Minibinder design against a Limosilactobacillus head-tail connector protein

The target was a head-tail connector protein from Limosilactobacillus.

Target sequence: MKEGLEMATIDEDLASFKAALVLDYITDDDSQLIKGYITTAQSYVQNAVDPAADLTKYPQYRFAYLMLAESWYLNRDVDMEKTPYQVLSCIQQLRGFIGVKP

Starting binder sequence: GPVASVVIERDADGRETYRFYVEVDGERYLLLVFPMPSPDARLSDEDVDMALRYVHLYGEELEARQ

The two are predicted to dock like this:
């Protein structure tokens, strides 16, 4: 199996999500719910920056989608659609990094 | 182990910028920068703590991948 430069896996992202929120125990159903939020947040941030760009080399990408997923998870009962300022700031910074033409 | 830290810089207009670093094996990495949109805007203590946790976790991942 070839080794190369690898981005974080969904299982690594789930572990970081759980560590940041101090979630010591969750069911398989809760894990699938959280993975869904992470996957959706990855797509949201990607599309907000540039659907075609490779964002994986910028730590701001992972921080942005994890913080967004946490916000959606923690606020799922509040029925509010707001993006945390920290996530918006990361998106703007990523756009700056990519705005230099390919 | 990794050491996460935050530095808060204030400009002449009173706007703060939060810069989050992690130090791993003597190397210091700037990971998150949050310039506030107005002189009255601040990150809450909770937001600062969460960002510190994420940059620390990033540092642990860097250390493990060596």
């Amino acid at each position: 199996m070839k080794e190369g430069l690898e981005m974080a896996t969904i299982d690594e992202d789930l572990a970081s999500f759980k560590a940041a929120l101090v979630l010591d125990y969750i069911t398989d159903d809760d894990s699938q719910l959280i993975k869904g939020y992470i996957t959706t947040a990855q797509s949201y941030v990607q599309n907000a920056v540039d659907p075609a760009a490779d964002l994986t080399k910028y730590p701001q990408y992972r921080f942005a989608y994890l913080m967004l997923a946490e916000s959606w998870y923690l606020n799922r009962d509040v029925d509010m659609e707001k993006t945390p300022y920290q996530v918006l700031s990361c998106i703007q910074q990523l756009r700056g990094f990519i705005g230099v033409k390919p | 182990g990794p050491v996460a830290s935050v530095v808060i810089e204030r400009d002449a207009d009173g706007r703060e910028t939060y810069r989050f670093y992690v130090e791993v094996d003597g190397e210091r990495y700037l990971l998150l920068v949050f310039p506030m949109p107005s002189p009255d805007a601040r990150l809450s203590d909770e937001d600062v703590d969460m960002a510190l946790r994420y940059v620390h976790l990033y540092g642990e991942e860097l250390e493990a991948r060596q």

Nothing was measured in the lab, and every structure and outcome here is a computer prediction.

The first variant carried Asp25Asn, in a binder loop with no steady contact to the target. It was predicted to bind more tightly than the starting design and became the reference for comparison. Asn25 made no steady contact either, so the contacts did not explain the gain.

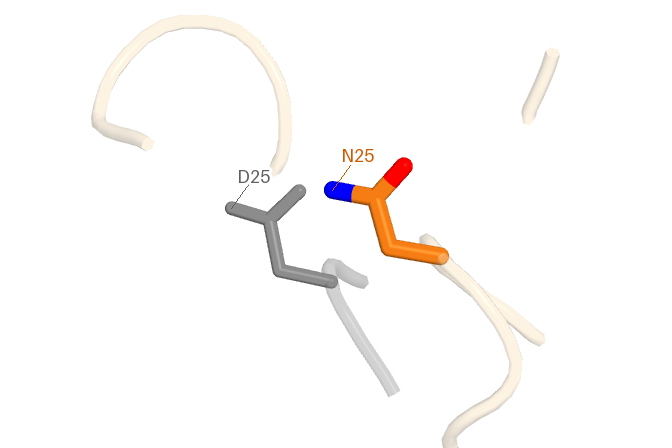
Asp25Asn, with no target residue close enough to draw; close-ups show old side chains in gray, new ones in orange and target residues in blue. Only one of the repeated predictions is pictured each time, with dashes for its possible hydrogen bonds; only those that persist from model to model count as bonds in the text.

Tyr54Asn replaced a ring on the binder's helix that packed against target Ala20, Phe63, Leu66, Met67 and Glu70 and hydrogen-bonded to Glu70. The variant was predicted to bind more weakly and was dropped. It could not be placed reliably on the target. In this background, the short amide probably left too much nonpolar surface uncovered.

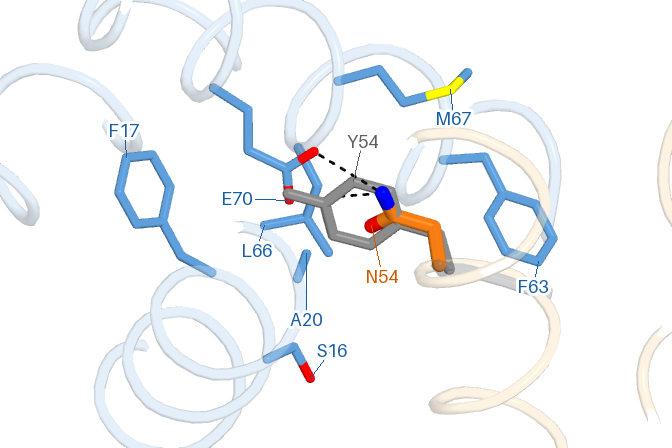
Tyr54Asn with target Ala20, Phe63, Leu66, Met67 and Glu70.

Phe34Gln and Met50Ala came together. Phe34, on the binder's third strand, lay against target Gln86, Ser89 and Cys90, and helical Met50 touched target Met67 and Glu70. Predicted binding was much weaker, and both were discarded. No dependable pose emerged. Each mutation removed hydrophobic bulk, so either could have been responsible.

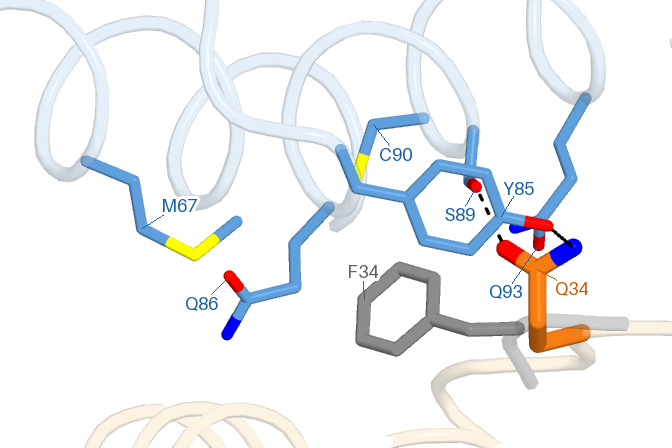
Phe34Gln with target Gln86, Ser89 and Cys90.

The next variant combined Leu31Phe, Tyr54Arg and Val55Lys. All three original residues touched target Phe63, with Tyr54 also covering the surrounding patch. It was predicted to bind far more weakly and was not kept. Its placement was uncertain. Two positive charges beside a hydrophobic patch may have been costly, though no mutation was isolated.

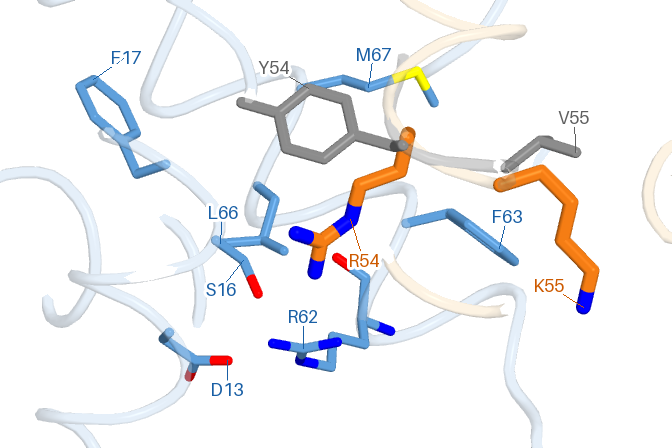
Tyr54Arg and Val55Lys, laid onto the reference pose, with target Arg62, Phe63, Leu66 and Met67.

Ala51Thr enlarged a helix residue that only grazed target Met67. This variant was predicted to bind much more tightly and became the reference. Thr51 packed against target Phe63 and hydrogen-bonded to target Gln86, while binder Leu31 lost its packing on Phe63. The branched side chain probably filled space that alanine had left empty, with its hydroxyl finding a polar partner.

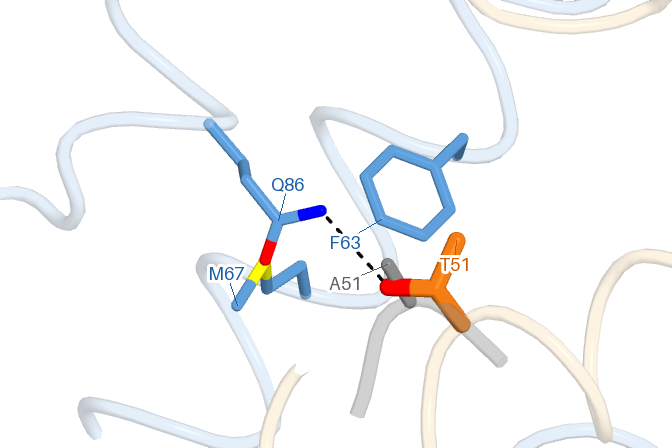
Ala51Thr with target Phe63, Met67 and Gln86.

Gln66Met changed the binder's last residue, which had no lasting contact with the target. Predicted binding was about the same, and the reference stayed. Met66 also remained free of the target, and a new salt bridge between binder Arg65 and target Glu12 brought no evident benefit.

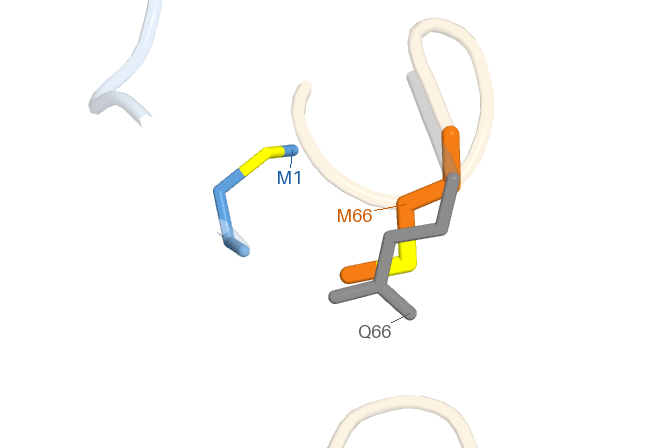
Gln66Met with target Met1.

Phe34Tyr added a hydroxyl to the strand ring that touched target Phe63, Gln86, Ser89 and Cys90. The variant was predicted to bind much more weakly and was set aside. Tyr34 kept the last three contacts but lost Phe63. The site probably had little room for a polar ring tip, which would be costly to bury without a hydrogen-bond partner.

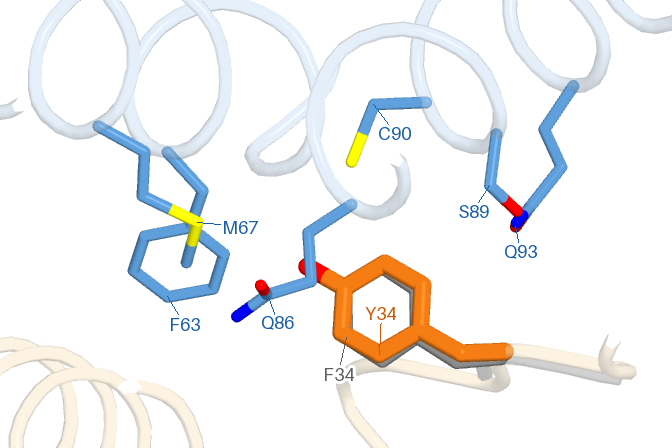
Phe34Tyr with target Phe63, Gln86, Ser89 and Cys90.

Thr51Val, Tyr54Thr and Tyr58Met all fell on the binder's helix. Thr51 had touched target Phe63 and Gln86, Tyr54 target Ala20, Phe63, Leu66 and Glu70, and Tyr58 target Leu5 and Pro59. Together they were predicted to weaken binding greatly, and none was retained. The binder had no well-defined pose. Losing two rings at once was a plausible cause, but the effects could not be separated.

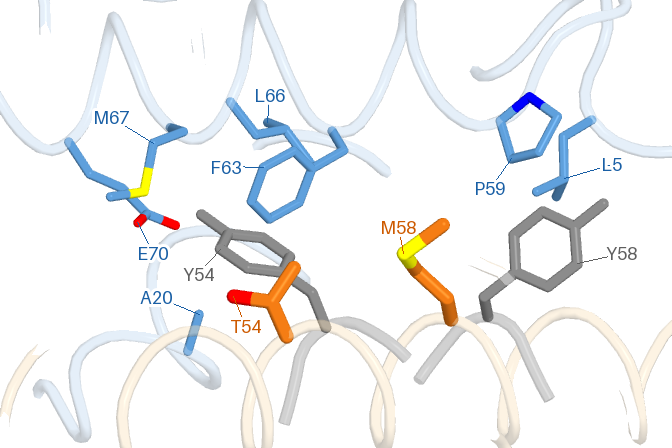
Tyr54Thr and Tyr58Met with target Leu5, Ala20, Pro59, Phe63, Leu66 and Glu70.

Val33Glu was paired with Tyr54Asn. Strand residue Val33 made a backbone hydrogen bond to target Gln93, and Tyr54 still covered the patch around target Phe63. The pair was predicted to bind more tightly and became the reference. Glu33 kept the backbone bond, and Asn54 touched target Phe63 and Met67 and hydrogen-bonded to target Glu70. Binder Arg53 lost its bond to the backbone of target Ala20. Since Asn54 had done worse earlier, Glu33 or the intervening Thr51 may have compensated for its smaller size.

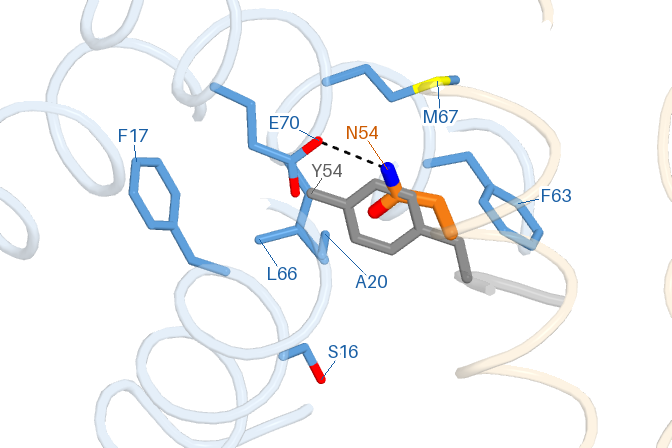
Tyr54Asn with target Phe63, Met67 and Glu70.

Leu31Trp put a large ring where the binder's strand only brushed target Gln60 and Phe63. Binding was predicted to be far weaker, so Leu31 stayed. Trp31 packed against target Pro59, Gln60 and Phe63, but binder Glu33 and Pro35 lost their backbone hydrogen bonds to target Gln93 and Tyr85, and binder Phe34 left target Cys90. The extra bulk probably pushed the strand out of position.

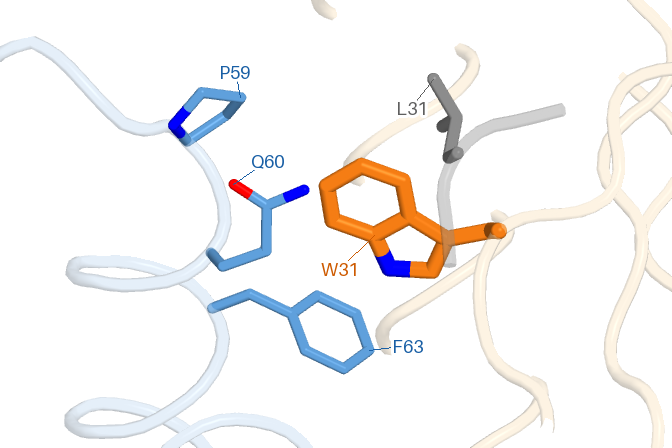
Leu31Trp with target Pro59, Gln60 and Phe63.

Glu33Leu altered a strand residue whose only contact was its backbone bond to target Gln93. The variant was predicted to bind much more weakly and was dropped. That bond survived, but the bonds from binder Pro35 to target Tyr85 and from binder Glu61 to target Ser16 disappeared. Neither side chain at 33 touched the target, so the preference for glutamate was probably indirect.

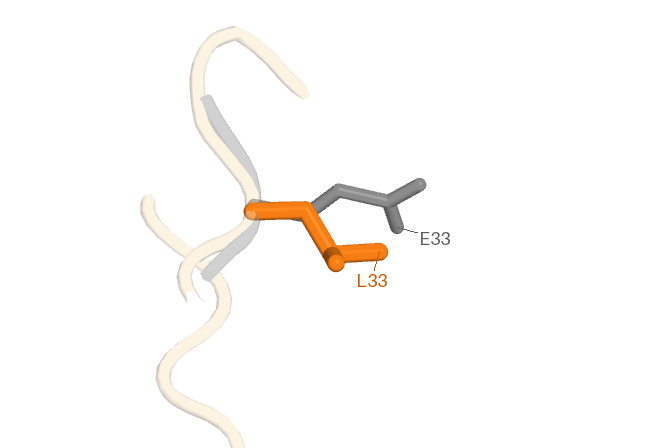
Glu33Leu, with no target residue close enough to draw.

Leu32Val came with Asn54Tyr. Strand residue Leu32 rested on target Phe63, and Asn54 contacted target Phe63, Met67 and Glu70. Predicted binding fell sharply, and the reference was unchanged. Val32 touched target Gln60 and Phe63, while Tyr54 spread over target Ala20, Phe63, Leu66 and Met67 without bonding to Glu70. Binder Asp47 and Tyr58 lost their packing on target Gln86 and Phe63, respectively. The binder may have shifted, though neither mutation could be blamed alone.

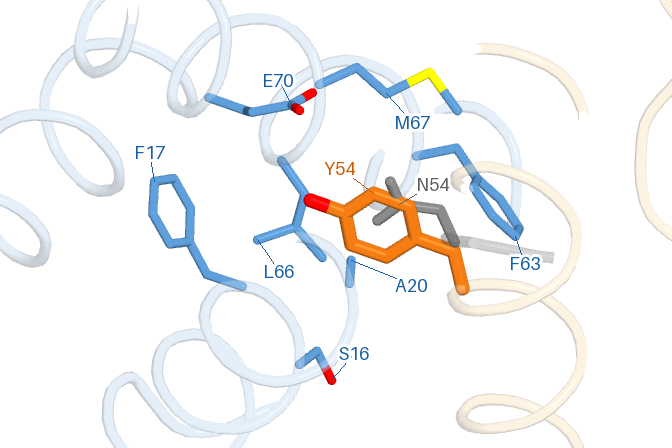
Asn54Tyr with target Ala20, Phe63, Leu66, Met67 and Glu70.

Another variant combined Thr51Val, Asn54Tyr and Leu57Pro along the helix. Thr51 touched target Met67 and bonded to target Gln86, Asn54 bonded to target Glu70, and Leu57 lay against target Ser16, Ala19 and Ala20. It was predicted to bind more tightly, and all three entered the reference. Val51 packed on Gln86, which gained a hydrogen bond from binder Asp47. Tyr54 covered its broad patch and bonded to Glu70, Pro57 touched Ser16 and Ala19, and binder Met50 reached target Pro84. The helix had apparently reseated, with no single mutation's share evident from this variant.

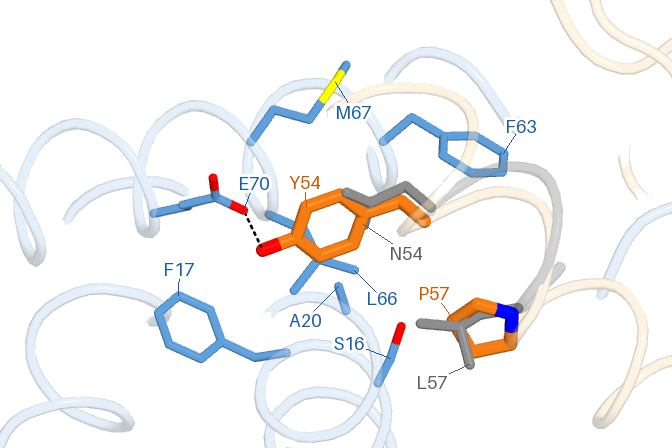
Asn54Tyr and Leu57Pro with target Ser16, Ala20, Phe63, Leu66, Met67 and Glu70.

Leu43Asn and Met50Tyr replaced a binder loop residue resting on target Tyr85 and a helix residue touching target Met67, Glu70 and Pro84. The variant was predicted to bind far more weakly and was discarded. No reliable pose was found. Asparagine may have given up nonpolar packing, or a rigid ring may have crowded the space that flexible methionine filled.

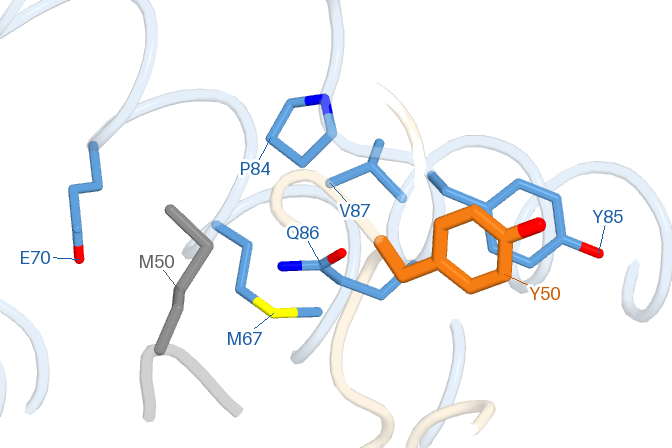
Met50Tyr, laid onto the reference pose, with target Met67, Glu70 and Pro84.

Arg53Ile changed a helix residue that packed on target Ala20, hydrogen-bonded to its backbone and formed a salt bridge with target Glu70. Much weaker binding was predicted, and Arg53 was kept. Ile53 touched target Ala19 and Ala20 but could make neither polar interaction, which probably explained the loss. Binder Leu43, Met50 and Val51 also lost contacts.

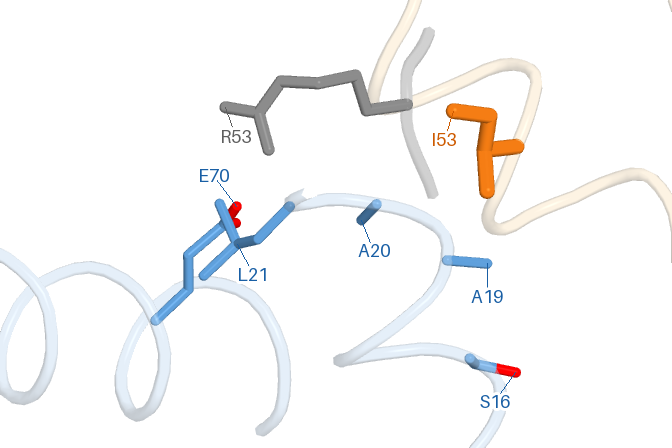
Arg53Ile with target Ala19, Ala20 and Glu70.

Pro57Leu restored leucine where the binder's proline touched target Ser16 and Ala19. This variant was predicted to bind much more weakly and was not adopted. Leu57 added target Ala20, and binder Glu61 regained its bond to Ser16, but binder Met50 lost target Pro84. Proline therefore mattered in this background, perhaps through how it seated the helix.

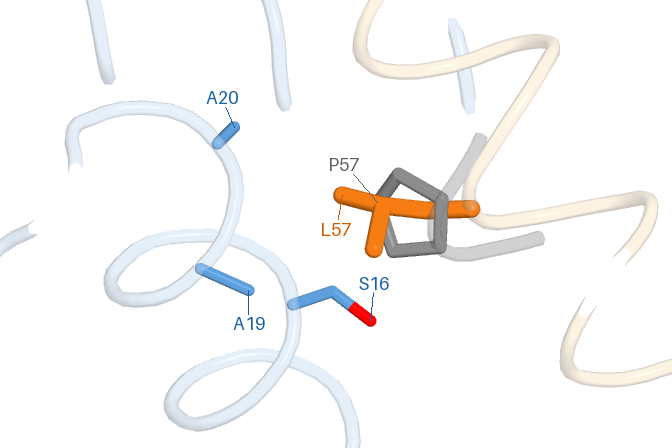
Pro57Leu with target Ser16, Ala19 and Ala20.

Pro57Ala put a small, helix-favoring residue at the same spot against target Ser16 and Ala19. Predicted binding was far weaker, and proline stayed. Ala57 only skimmed Ser16, and binder Leu43, Met50 and Val51 lost target Tyr85, Pro84 and Gln86, respectively. With both larger and smaller replacements faring worse, proline's compact ring or backbone constraint was the likely advantage.

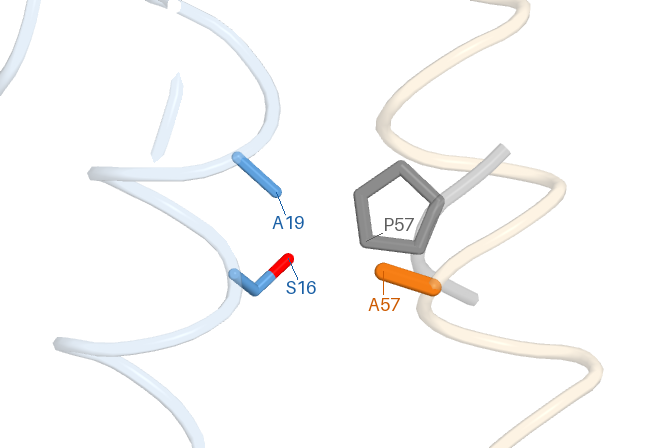
Pro57Ala with target Ser16 and Ala19.

The best design overall was the Thr51Val, Asn54Tyr and Leu57Pro variant, which differed from the start by Asp25Asn, Val33Glu, Ala51Val and Leu57Pro. It had a confidently modelled interface and was predicted to bind much more tightly than the starting design.

Final binder sequence: GPVASVVIERDADGRETYRFYVEVNGERYLLLEFPMPSPDARLSDEDVDMVLRYVHPYGEELEARQ

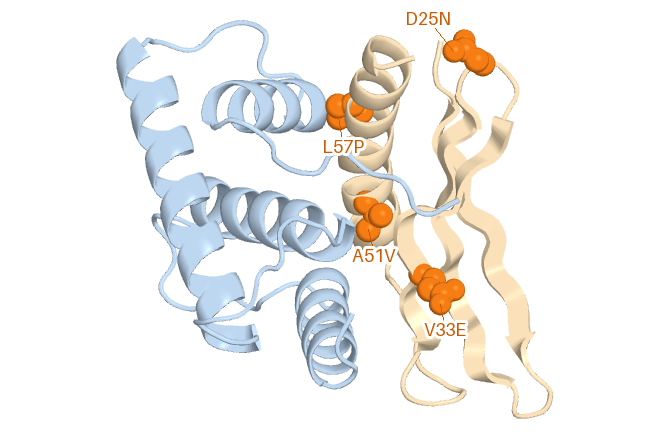
The final complex, with the target pale blue, the binder pale orange and side chains that differ from the start as orange spheres.

For this target, the predictions favored a strand and a helix enclosing the surface around target Phe63 and Gln86. On the binder's strand, they favored Phe34 against target Gln86, Ser89 and Cys90, flanked by backbone hydrogen bonds from positions 33 and 35 to target Gln93 and Tyr85. Glutamate was preferred to leucine at 33, and Asn25 helped from outside the interface.

On the binder's helix, they favored a small branched residue at 51, arginine at 53 for target Glu70 and the Ala20 backbone, and proline at 57 against target Ser16 and Ala19. Position 54 covered target Phe63 and Met67 and bonded to Glu70, with the choice of tyrosine or asparagine depending on the other mutations present.

The predictions disfavored tryptophan at binder position 31, a hydroxyl on ring 34, isoleucine at 53, and leucine or alanine in place of Pro57. Combinations that replaced binder Leu32, Leu43, Met50, Val55 or Tyr58 also fared poorly, although those positions were never tested alone.